Q: How does a small protein grip a site made of short strands and loops, where backbone groups need hydrogen-bond partners and oily side chains sit among charged ones?

A: It has to match the backbone while covering the oily patches and accommodating the charges. Here the target is an acyltransferase from Campylobacterales, possibly just one domain, and the binder is a 64-residue minibinder. All structures and outcomes that follow are predicted, not measured.

Q: The target sequence is: MGEFSHIARNSWLSAFKNTKIEIGTHTRIASNVTMITSNTKSKQDFSKTMERSEGNIMIGDHCWIGVNVYIKEGVTIGNNCIVGANAVVTKNISDNSIVTGVNKIRKKFD

The starting binder is: MIRIDSEKVIFFLEDGKKLEVELSEFKNKNEISGFSMEDGKLILENKDGEEIIFKYEDGEYKRL

Computed backbone of the complex, before any changes:
Amino acid sequence: MGEFSHIARNSWLSAFKNTKIEIGTHTRIASNVTMITSNTKSKQDFSKTMERSEGNIMIGDHCWIGVNVYIKEGVTIGNNCIVGANAVVTKNISDNSIVTGVNKIRKKFD
Amino acid sequence: MIRIDSEKVIFFLEDGKKLEVELSEFKNKNEISGFSMEDGKLILENKDGEEIIFKYEDGEYKRL
């Protein structure tokens, strides 16, 4: 008996039309992680429009995603990454990275 | 691999088979709050606490 990937309870995973969330193998996602493939665009006049920004969210293999992490629409996280608790991930993350805070990235094996 | 889109969740199993769950099978909300795979069970949960459970029996996952 084994687990290949696991998403702890109390998370929020929501994919909008024509988008998807994909999670690889051997990836663990802790509690209270938010992955929503759509968001309201910030650069617009809200008195006139409420346009959406949409994009797939993809997480590779062998990742550890900490508690209370937010992953922005359109983000791809590569393989063998660690995302620290409370991080806000707004940019793509290459393989073998450690992410902390607001998308601060450094090589896992430097 | 797990894929979640606006209509379903797909579990891609190691033997090349797929398990598909239509989000409309949940009574209330279709948003996913968690997934686990342990003790021969595959459990998918929505944000209202509704669960869809498969149990591994006789070489395949079967809906409980």

How do they meet?

A: The binder's first strand pairs with the target's backbone at Ile21 and Ile23, and its fourth at Ile7, Asn10, Ser11 and Leu13. Each variant edits the binder and is compared with the baseline, the best design so far.

Q: Binder loop residue Glu31 lies against target Trp12 and Ser14, hydrogen-bonding to Trp12. Should I expect E31D to boost binding?

A: Yes, a boost is likely. Asp31 hydrogen-bonds to both residues, probably because its shorter side chain places the carboxylate within reach of each. This becomes the baseline.

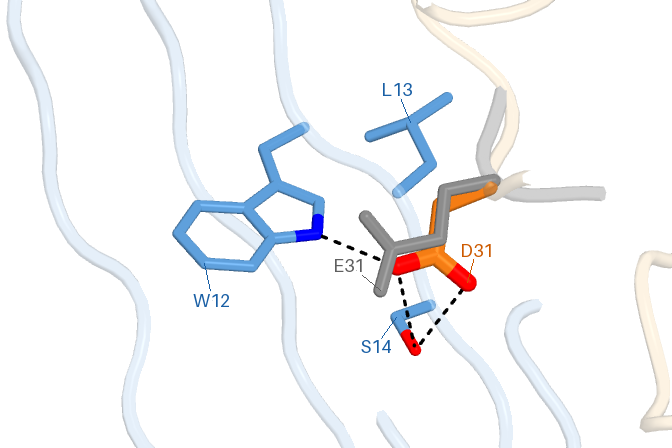
E31D beside target Trp12, Leu13 and Ser14, with the old side chain gray, the new one orange and target residues blue. Throughout, dashed lines are the polar contacts of just the one model drawn; the discussion ignores those that don't recur across predictions.

Q: Binder loop residue Glu14 touches target Gly2 and Glu3, while Phe35, on the fourth strand, touches target His6 and Ile23. Does E14K+F35I make the binder stick better?

A: Yes, predicted binding improves, and both edits are kept. Lys14 touches target Glu3, while Ile35 packs and pairs backbones with target Ile7. Binder Ile2 and Phe11 also gain contact with target Phe4. Removing an acid near Glu3 could help, as could a strand-favoring isoleucine, but their effects cannot be separated.

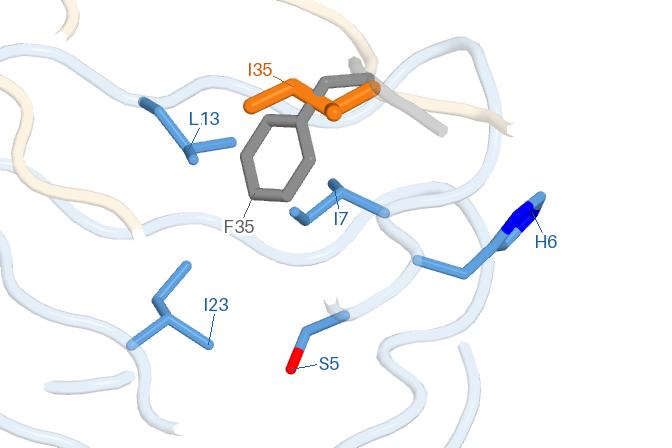
F35I near target Ser5, His6, Ile7, Leu13 and Ile23.

Q: Binder loop residue Ser6 touches target Phe16. On the second strand, Phe11 rests on target Phe4 and Phe12 grazes it. Does S6A+F11Y+F12A give the target a stronger partner?

A: No, a far weaker one is predicted, with no reliable bound arrangement. Losing the Phe12 ring might undermine the binder's fold, but any of the edits could contribute.

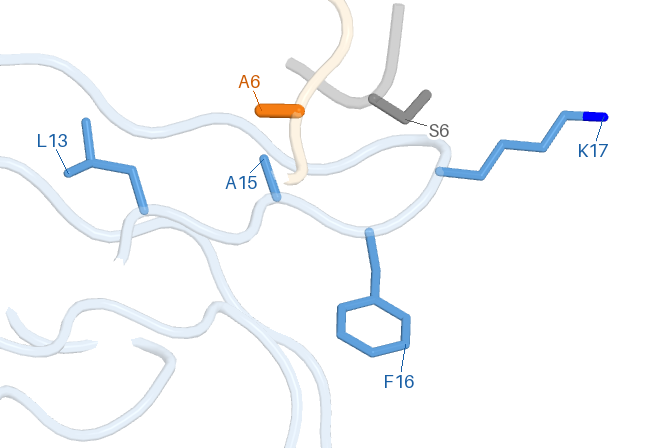
S6A near target Leu13, Ala15, Phe16 and Lys17.

Q: Binder Phe12 grazes target Phe4, Asp31 bonds to target Trp12 and Ser14, and Glu51, on the sixth strand, has no stable contact. Should I expect a boost from F12Y+D31E+E51K?

A: No, expect a decline. Tyr12 still only grazes, Glu31 makes neither hydrogen bond, and Lys51 puts positive charge near target Arg9. The lost bonds and repulsion are both plausible costs.

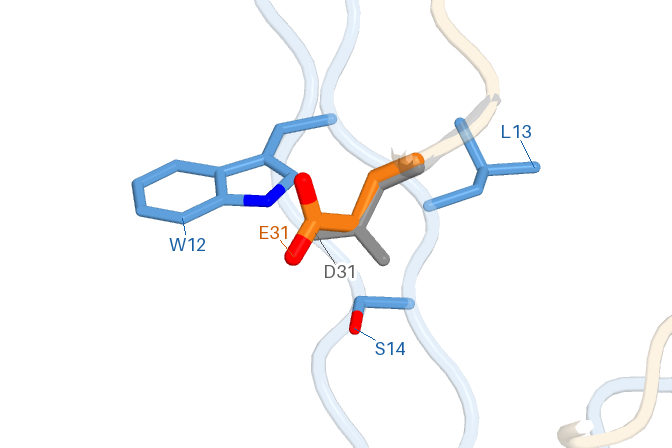
D31E beside target Trp12, Leu13 and Ser14.

Q: Binder Asp5, on the first strand, brushes target Ala15, Thr19 and Lys20. Leu13, on the second, sits against target Phe4. Does D5A+L13E improve binding?

A: No, predicted binding worsens. Ala5 no longer reaches Lys20. Glu13 still touches Phe4, but binder Ile2 and Leu42 lose it. A carboxylate probably makes a poor neighbor for this oily ring.

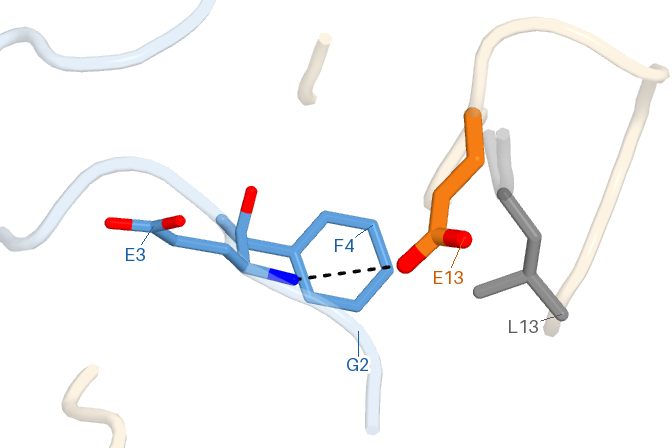
L13E near target Gly2, Glu3 and Phe4.

Q: Does D31E alone, replacing the aspartate bonded to target Trp12 and Ser14, make a stronger partner?

A: No, a weaker one in the prediction. Glu31 lies against target Trp12, Leu13 and Ser14 without hydrogen-bonding. The charge is unchanged, so side-chain length seems to matter.

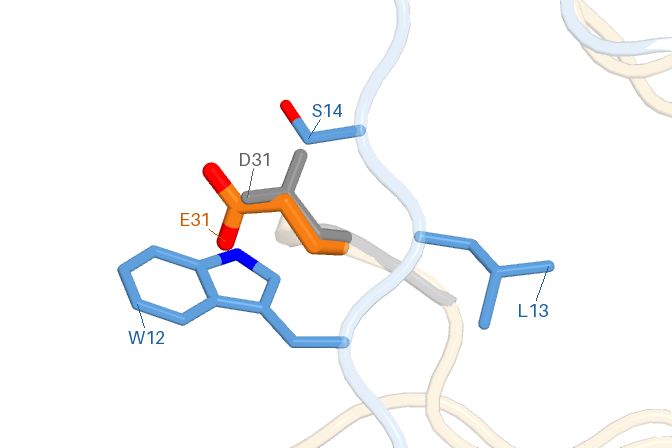
D31E alongside target Trp12, Leu13 and Ser14.

Q: Binder Ile4 packs against target Leu13 and pairs with target Ile21. Ile35 holds target Ile7, and Tyr61, on the seventh strand, touches target Phe4. Should I expect I4T+I35V+Y61T to boost binding?

A: No, expect a steep decline, with no trustworthy placement of the binder. Each edit removes hydrophobic surface, which may weaken several anchors at once.

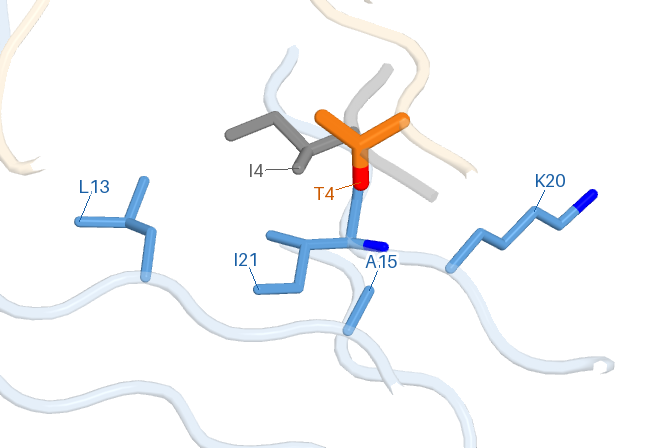
I4T, laid onto the earlier design's pose, near target Leu13, Ala15, Lys20 and Ile21.

Q: Binder Glu51 has no lasting contact, and Tyr61 touches target Phe4. Does E51D+Y61F make the binder stick better?

A: No, predicted binding is much worse. Asp51 forms a salt bridge with target Arg9, but Phe61 shifts to target Met1, and binder Ile2 and Leu42 also lose Phe4. The bridge apparently cannot offset the disturbed packing.

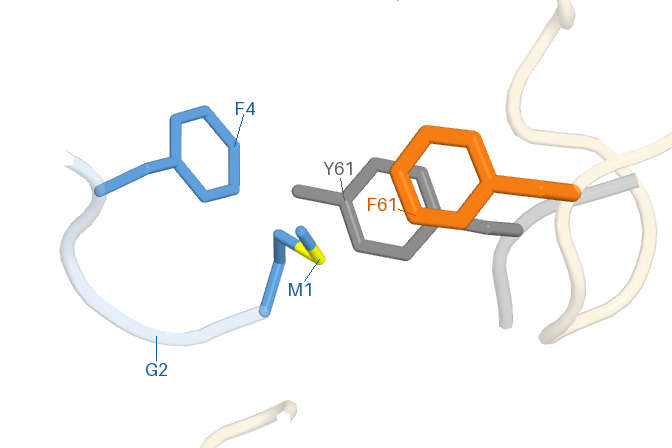
Y61F near target Met1, Gly2 and Phe4.

Q: Binder Phe11 and Leu13 both rest on target Phe4. Does F11L+L13F make a stronger partner?

A: No, a weaker one is expected. Leu11 has no stable contact, Phe13 meets target Met1, and binder Ile2, Leu42 and Tyr61 all lose Phe4. The composition is unchanged, suggesting that the ring's placement matters.

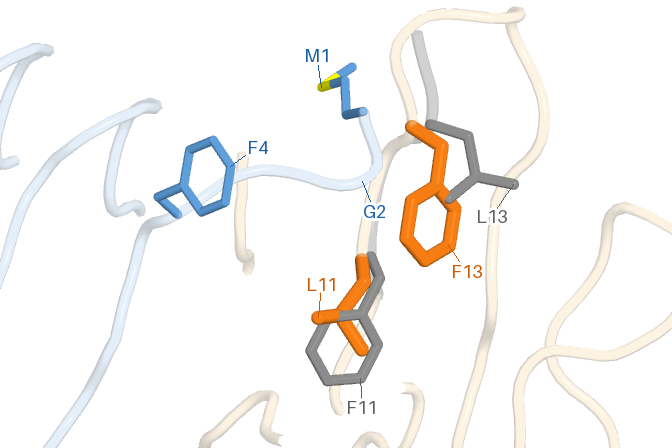
L13F and F11L near target Met1, Gly2 and Phe4.

Q: Binder Asp5 only skims target Ala15, Thr19 and Lys20. Should I expect a boost from D5T?

A: No, expect essentially no change. Thr5 skims the same residues, so the charge here probably contributes little. The baseline keeps Asp5.

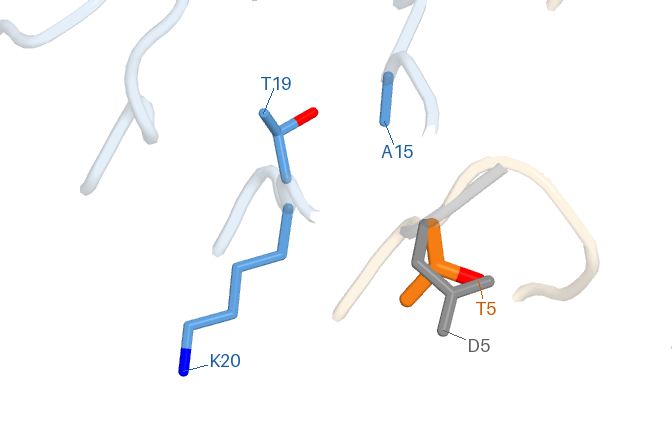
D5T near target Ala15, Thr19 and Lys20.

Q: Binder Ile2 touches target Phe4 and Ser5 and pairs with target Ile23. Phe11 also touches Phe4. Does I2L+F11I improve binding?

A: No, modelled binding worsens. Leu2 keeps its backbone bond but trades Phe4 for target Ile7. Ile11 makes no steady contact, and binder Leu13 and Tyr61 also lose Phe4. Being hydrophobic is apparently not enough without the shape to reach that ring.

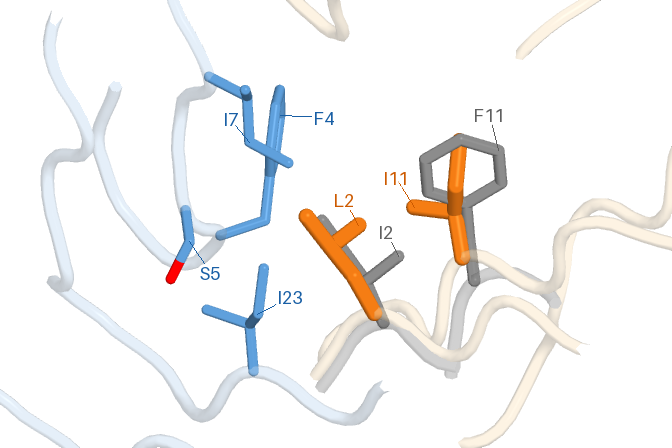
I2L and F11I near target Phe4, Ser5, Ile7 and Ile23.

Q: Binder Phe12 grazes target Phe4, and Ile32, on the fourth strand, pairs with target Leu13. Does F12R+I32L make a stronger partner?

A: No, a weaker one is predicted. Leu32 keeps the pairing and adds packing against Leu13, Arg12 still just grazes Phe4, and binder Ile2 loses that ring. Phe12 may support the fold in a way arginine cannot.

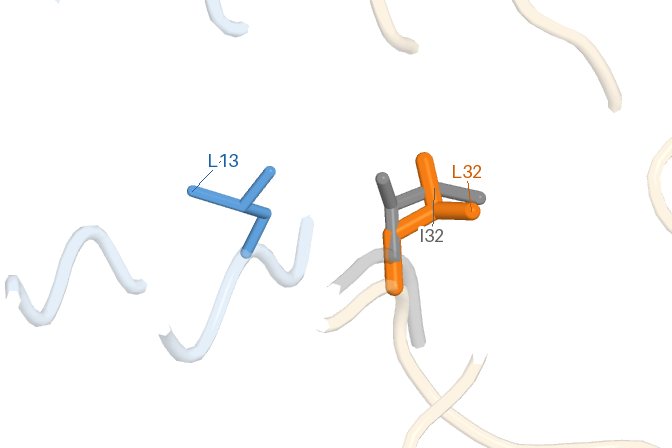
I32L beside target Leu13.

Q: Binder Met1 lies against target Glu22, and Ile35 packs and pairs with target Ile7. Should I expect M1I+I35V to boost binding?

A: No, expect a decline. Both new residues keep those contacts, though binder Ile2 loses target Phe4. The contacts say little about which edit is responsible.

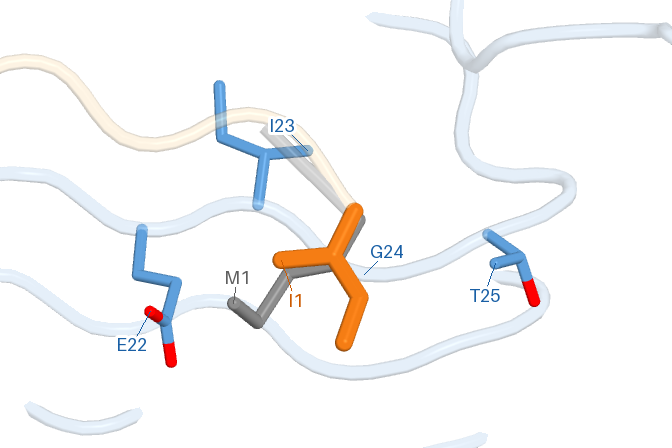
M1I near target Glu22, Ile23, Gly24 and Thr25.

Q: Binder Met1, Phe11 and Ile35 touch target Glu22, Phe4 and Ile7, respectively. Does M1F+F11W+I35V make the binder stick better?

A: No, computed binding is worse. All three keep their partners, and binder Glu38 gains a salt bridge with target Arg9. However, binder Ile2 loses target Phe4 and Ser5, perhaps displaced by the larger rings.

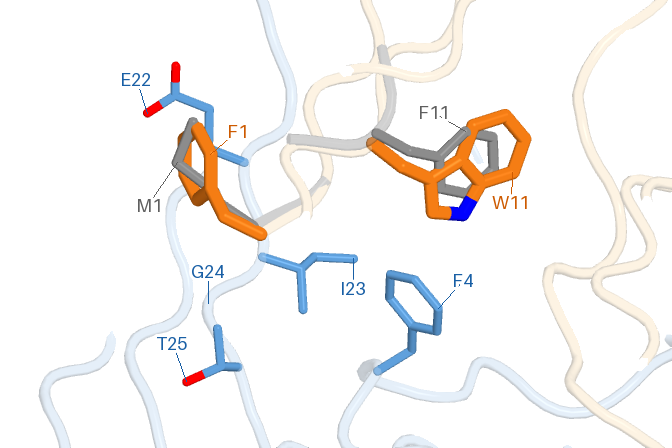
M1F and F11W near target Phe4, Glu22, Ile23, Gly24 and Thr25.

Q: Binder Met1 touches target Glu22, Leu42 on the fifth strand touches target Phe4, and loop residue Lys47 touches target Trp12. Does M1Y+L42M+K47P make a stronger partner?

A: No, a much weaker one is predicted. Tyr1 hydrogen-bonds to Glu22 and Pro47 still meets Trp12, but Met42 hardly reaches Phe4, and binder Ile2 loses target Phe4 and Ser5. Looser packing or a proline-strained loop could outweigh the new bond.

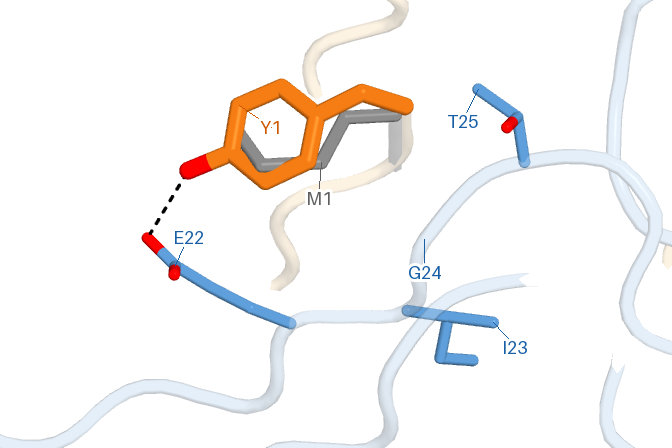
M1Y near target Glu22, Ile23, Gly24 and Thr25.

Q: Neither binder loop residue Phe26 nor Glu51 touches the target consistently. Should I expect a boost from F26S+E51Q?

A: No, expect a decline. Their replacements make no steady contact either, while binder Ile2 loses target Phe4 and binder Ser6 loses target Phe16. The cause is unclear and may lie within the binder's fold.

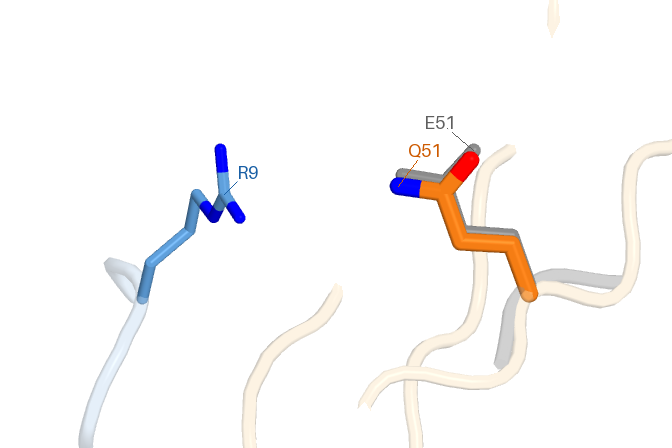
E51Q near target Arg9.

Q: Binder Leu13 rests on target Phe4, and Gly34, on the fourth strand, brushes target Ile7 and Ala8. Tyr56, on the sixth, has no stable contact. Does L13Y+G34A+Y56F improve binding?

A: Yes, predicted binding improves, and all three edits join the baseline. Tyr13 stays on Phe4, Ala34 packs against target Arg9, and Phe56 still lacks a steady contact. Some contacts disappear, including binder Ser33's backbone bond to target Asn10. Aromatic packing or a stiffer strand could explain the gain, but no edit is isolated.

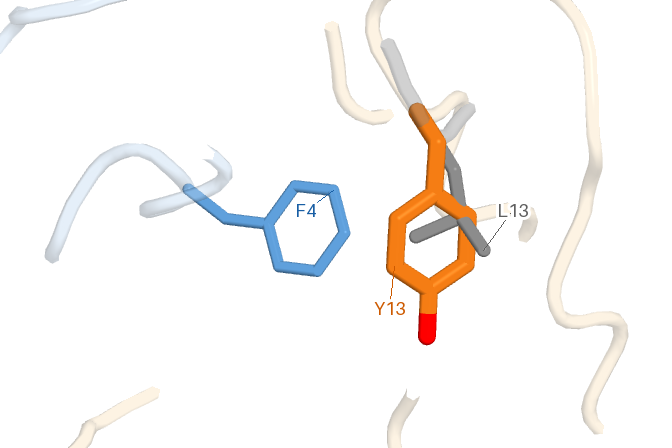
L13Y beside target Phe4.

Q: Binder Tyr61 lies against target Phe4. Does Y61R make a stronger partner?

A: No, a weaker one is expected. Arg61 finds no steady contact, even with target Glu3 nearby. Tyrosine probably supplies cover for Phe4 that a flexible, charged chain does not.

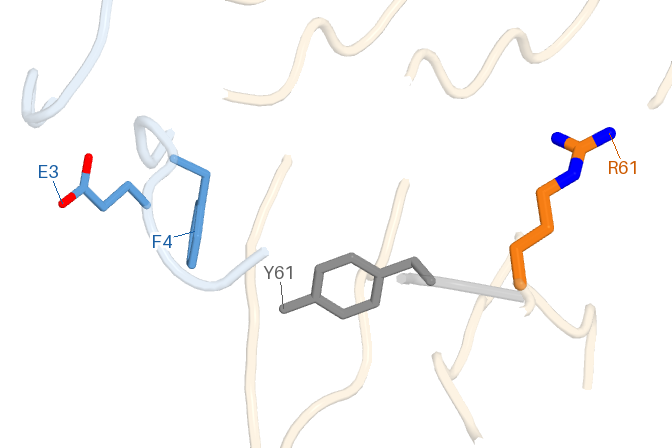
Y61R near target Glu3 and Phe4.

Q: Binder Ile2 and Phe11 both touch target Phe4, and Asp31 bonds to target Trp12 and Ser14. Should I expect I2W+F11V+D31Y to boost binding?

A: No, expect a large decline. Trp2 packs against target Ile7 and Ile23 instead, while binder Val11 and Tyr61 are left without Phe4. Tyr31 makes no hydrogen bonds and only brushes target Ser14 and Phe16. Two separate anchors seem to suffer together.

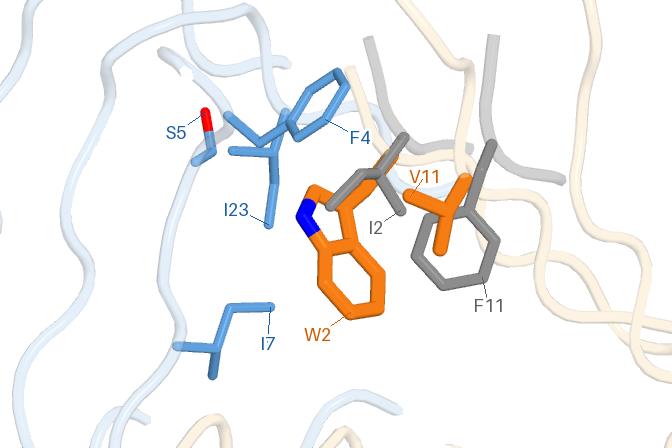
I2W and F11V near target Phe4, Ser5, Ile7 and Ile23.

Q: Which design is best overall?

A: The one carrying L13Y+E14K+E31D+G34A+F35I+Y56F, which is predicted to bind far better than the start, with a confidently modelled interface.

Its sequence is: MIRIDSEKVIFFYKDGKKLEVELSEFKNKNDISAISMEDGKLILENKDGEEIIFKFEDGEYKRL

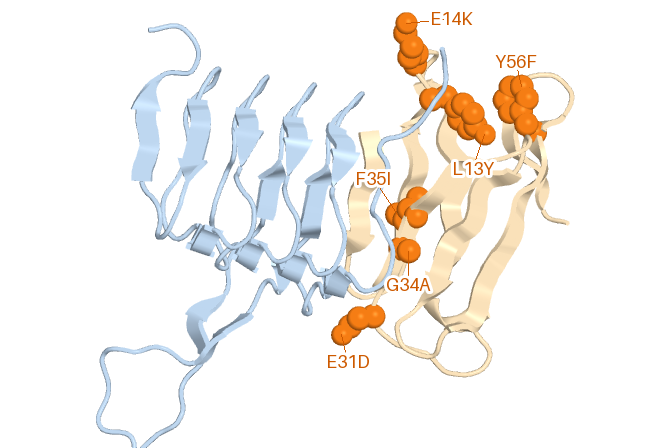
The final complex, with the target pale blue, the binder pale orange and side chains that differ from the start as orange spheres.

Q: What does this target want from a binder?

A: The predictions favor two paired strands, with binder Ile2 and Ile4 bonding to the backbone of target Ile23 and Ile21, and binder Ile32, Ser33 and Ile35 to that of target Leu13, Ser11 and Ile7. They also favor surrounding target Phe4 with fitted hydrophobic and aromatic side chains, here binder Ile2, Phe11, Tyr13, Met37, Leu42 and Tyr61. Short, acidic Asp31 suits target Trp12 and Ser14. Binder Arg3 adds a salt bridge to target Glu22, and small Ala34 fits against target Arg9.

The clearest things to avoid are glutamate at binder position 31 and arginine at 61. Every variant replacing binder Met1, Phe11 or Phe12 also fares worse, though always alongside other edits. In these predictions, a new salt bridge or hydrogen bond does not rescue a design whose packing around target Phe4 loosens.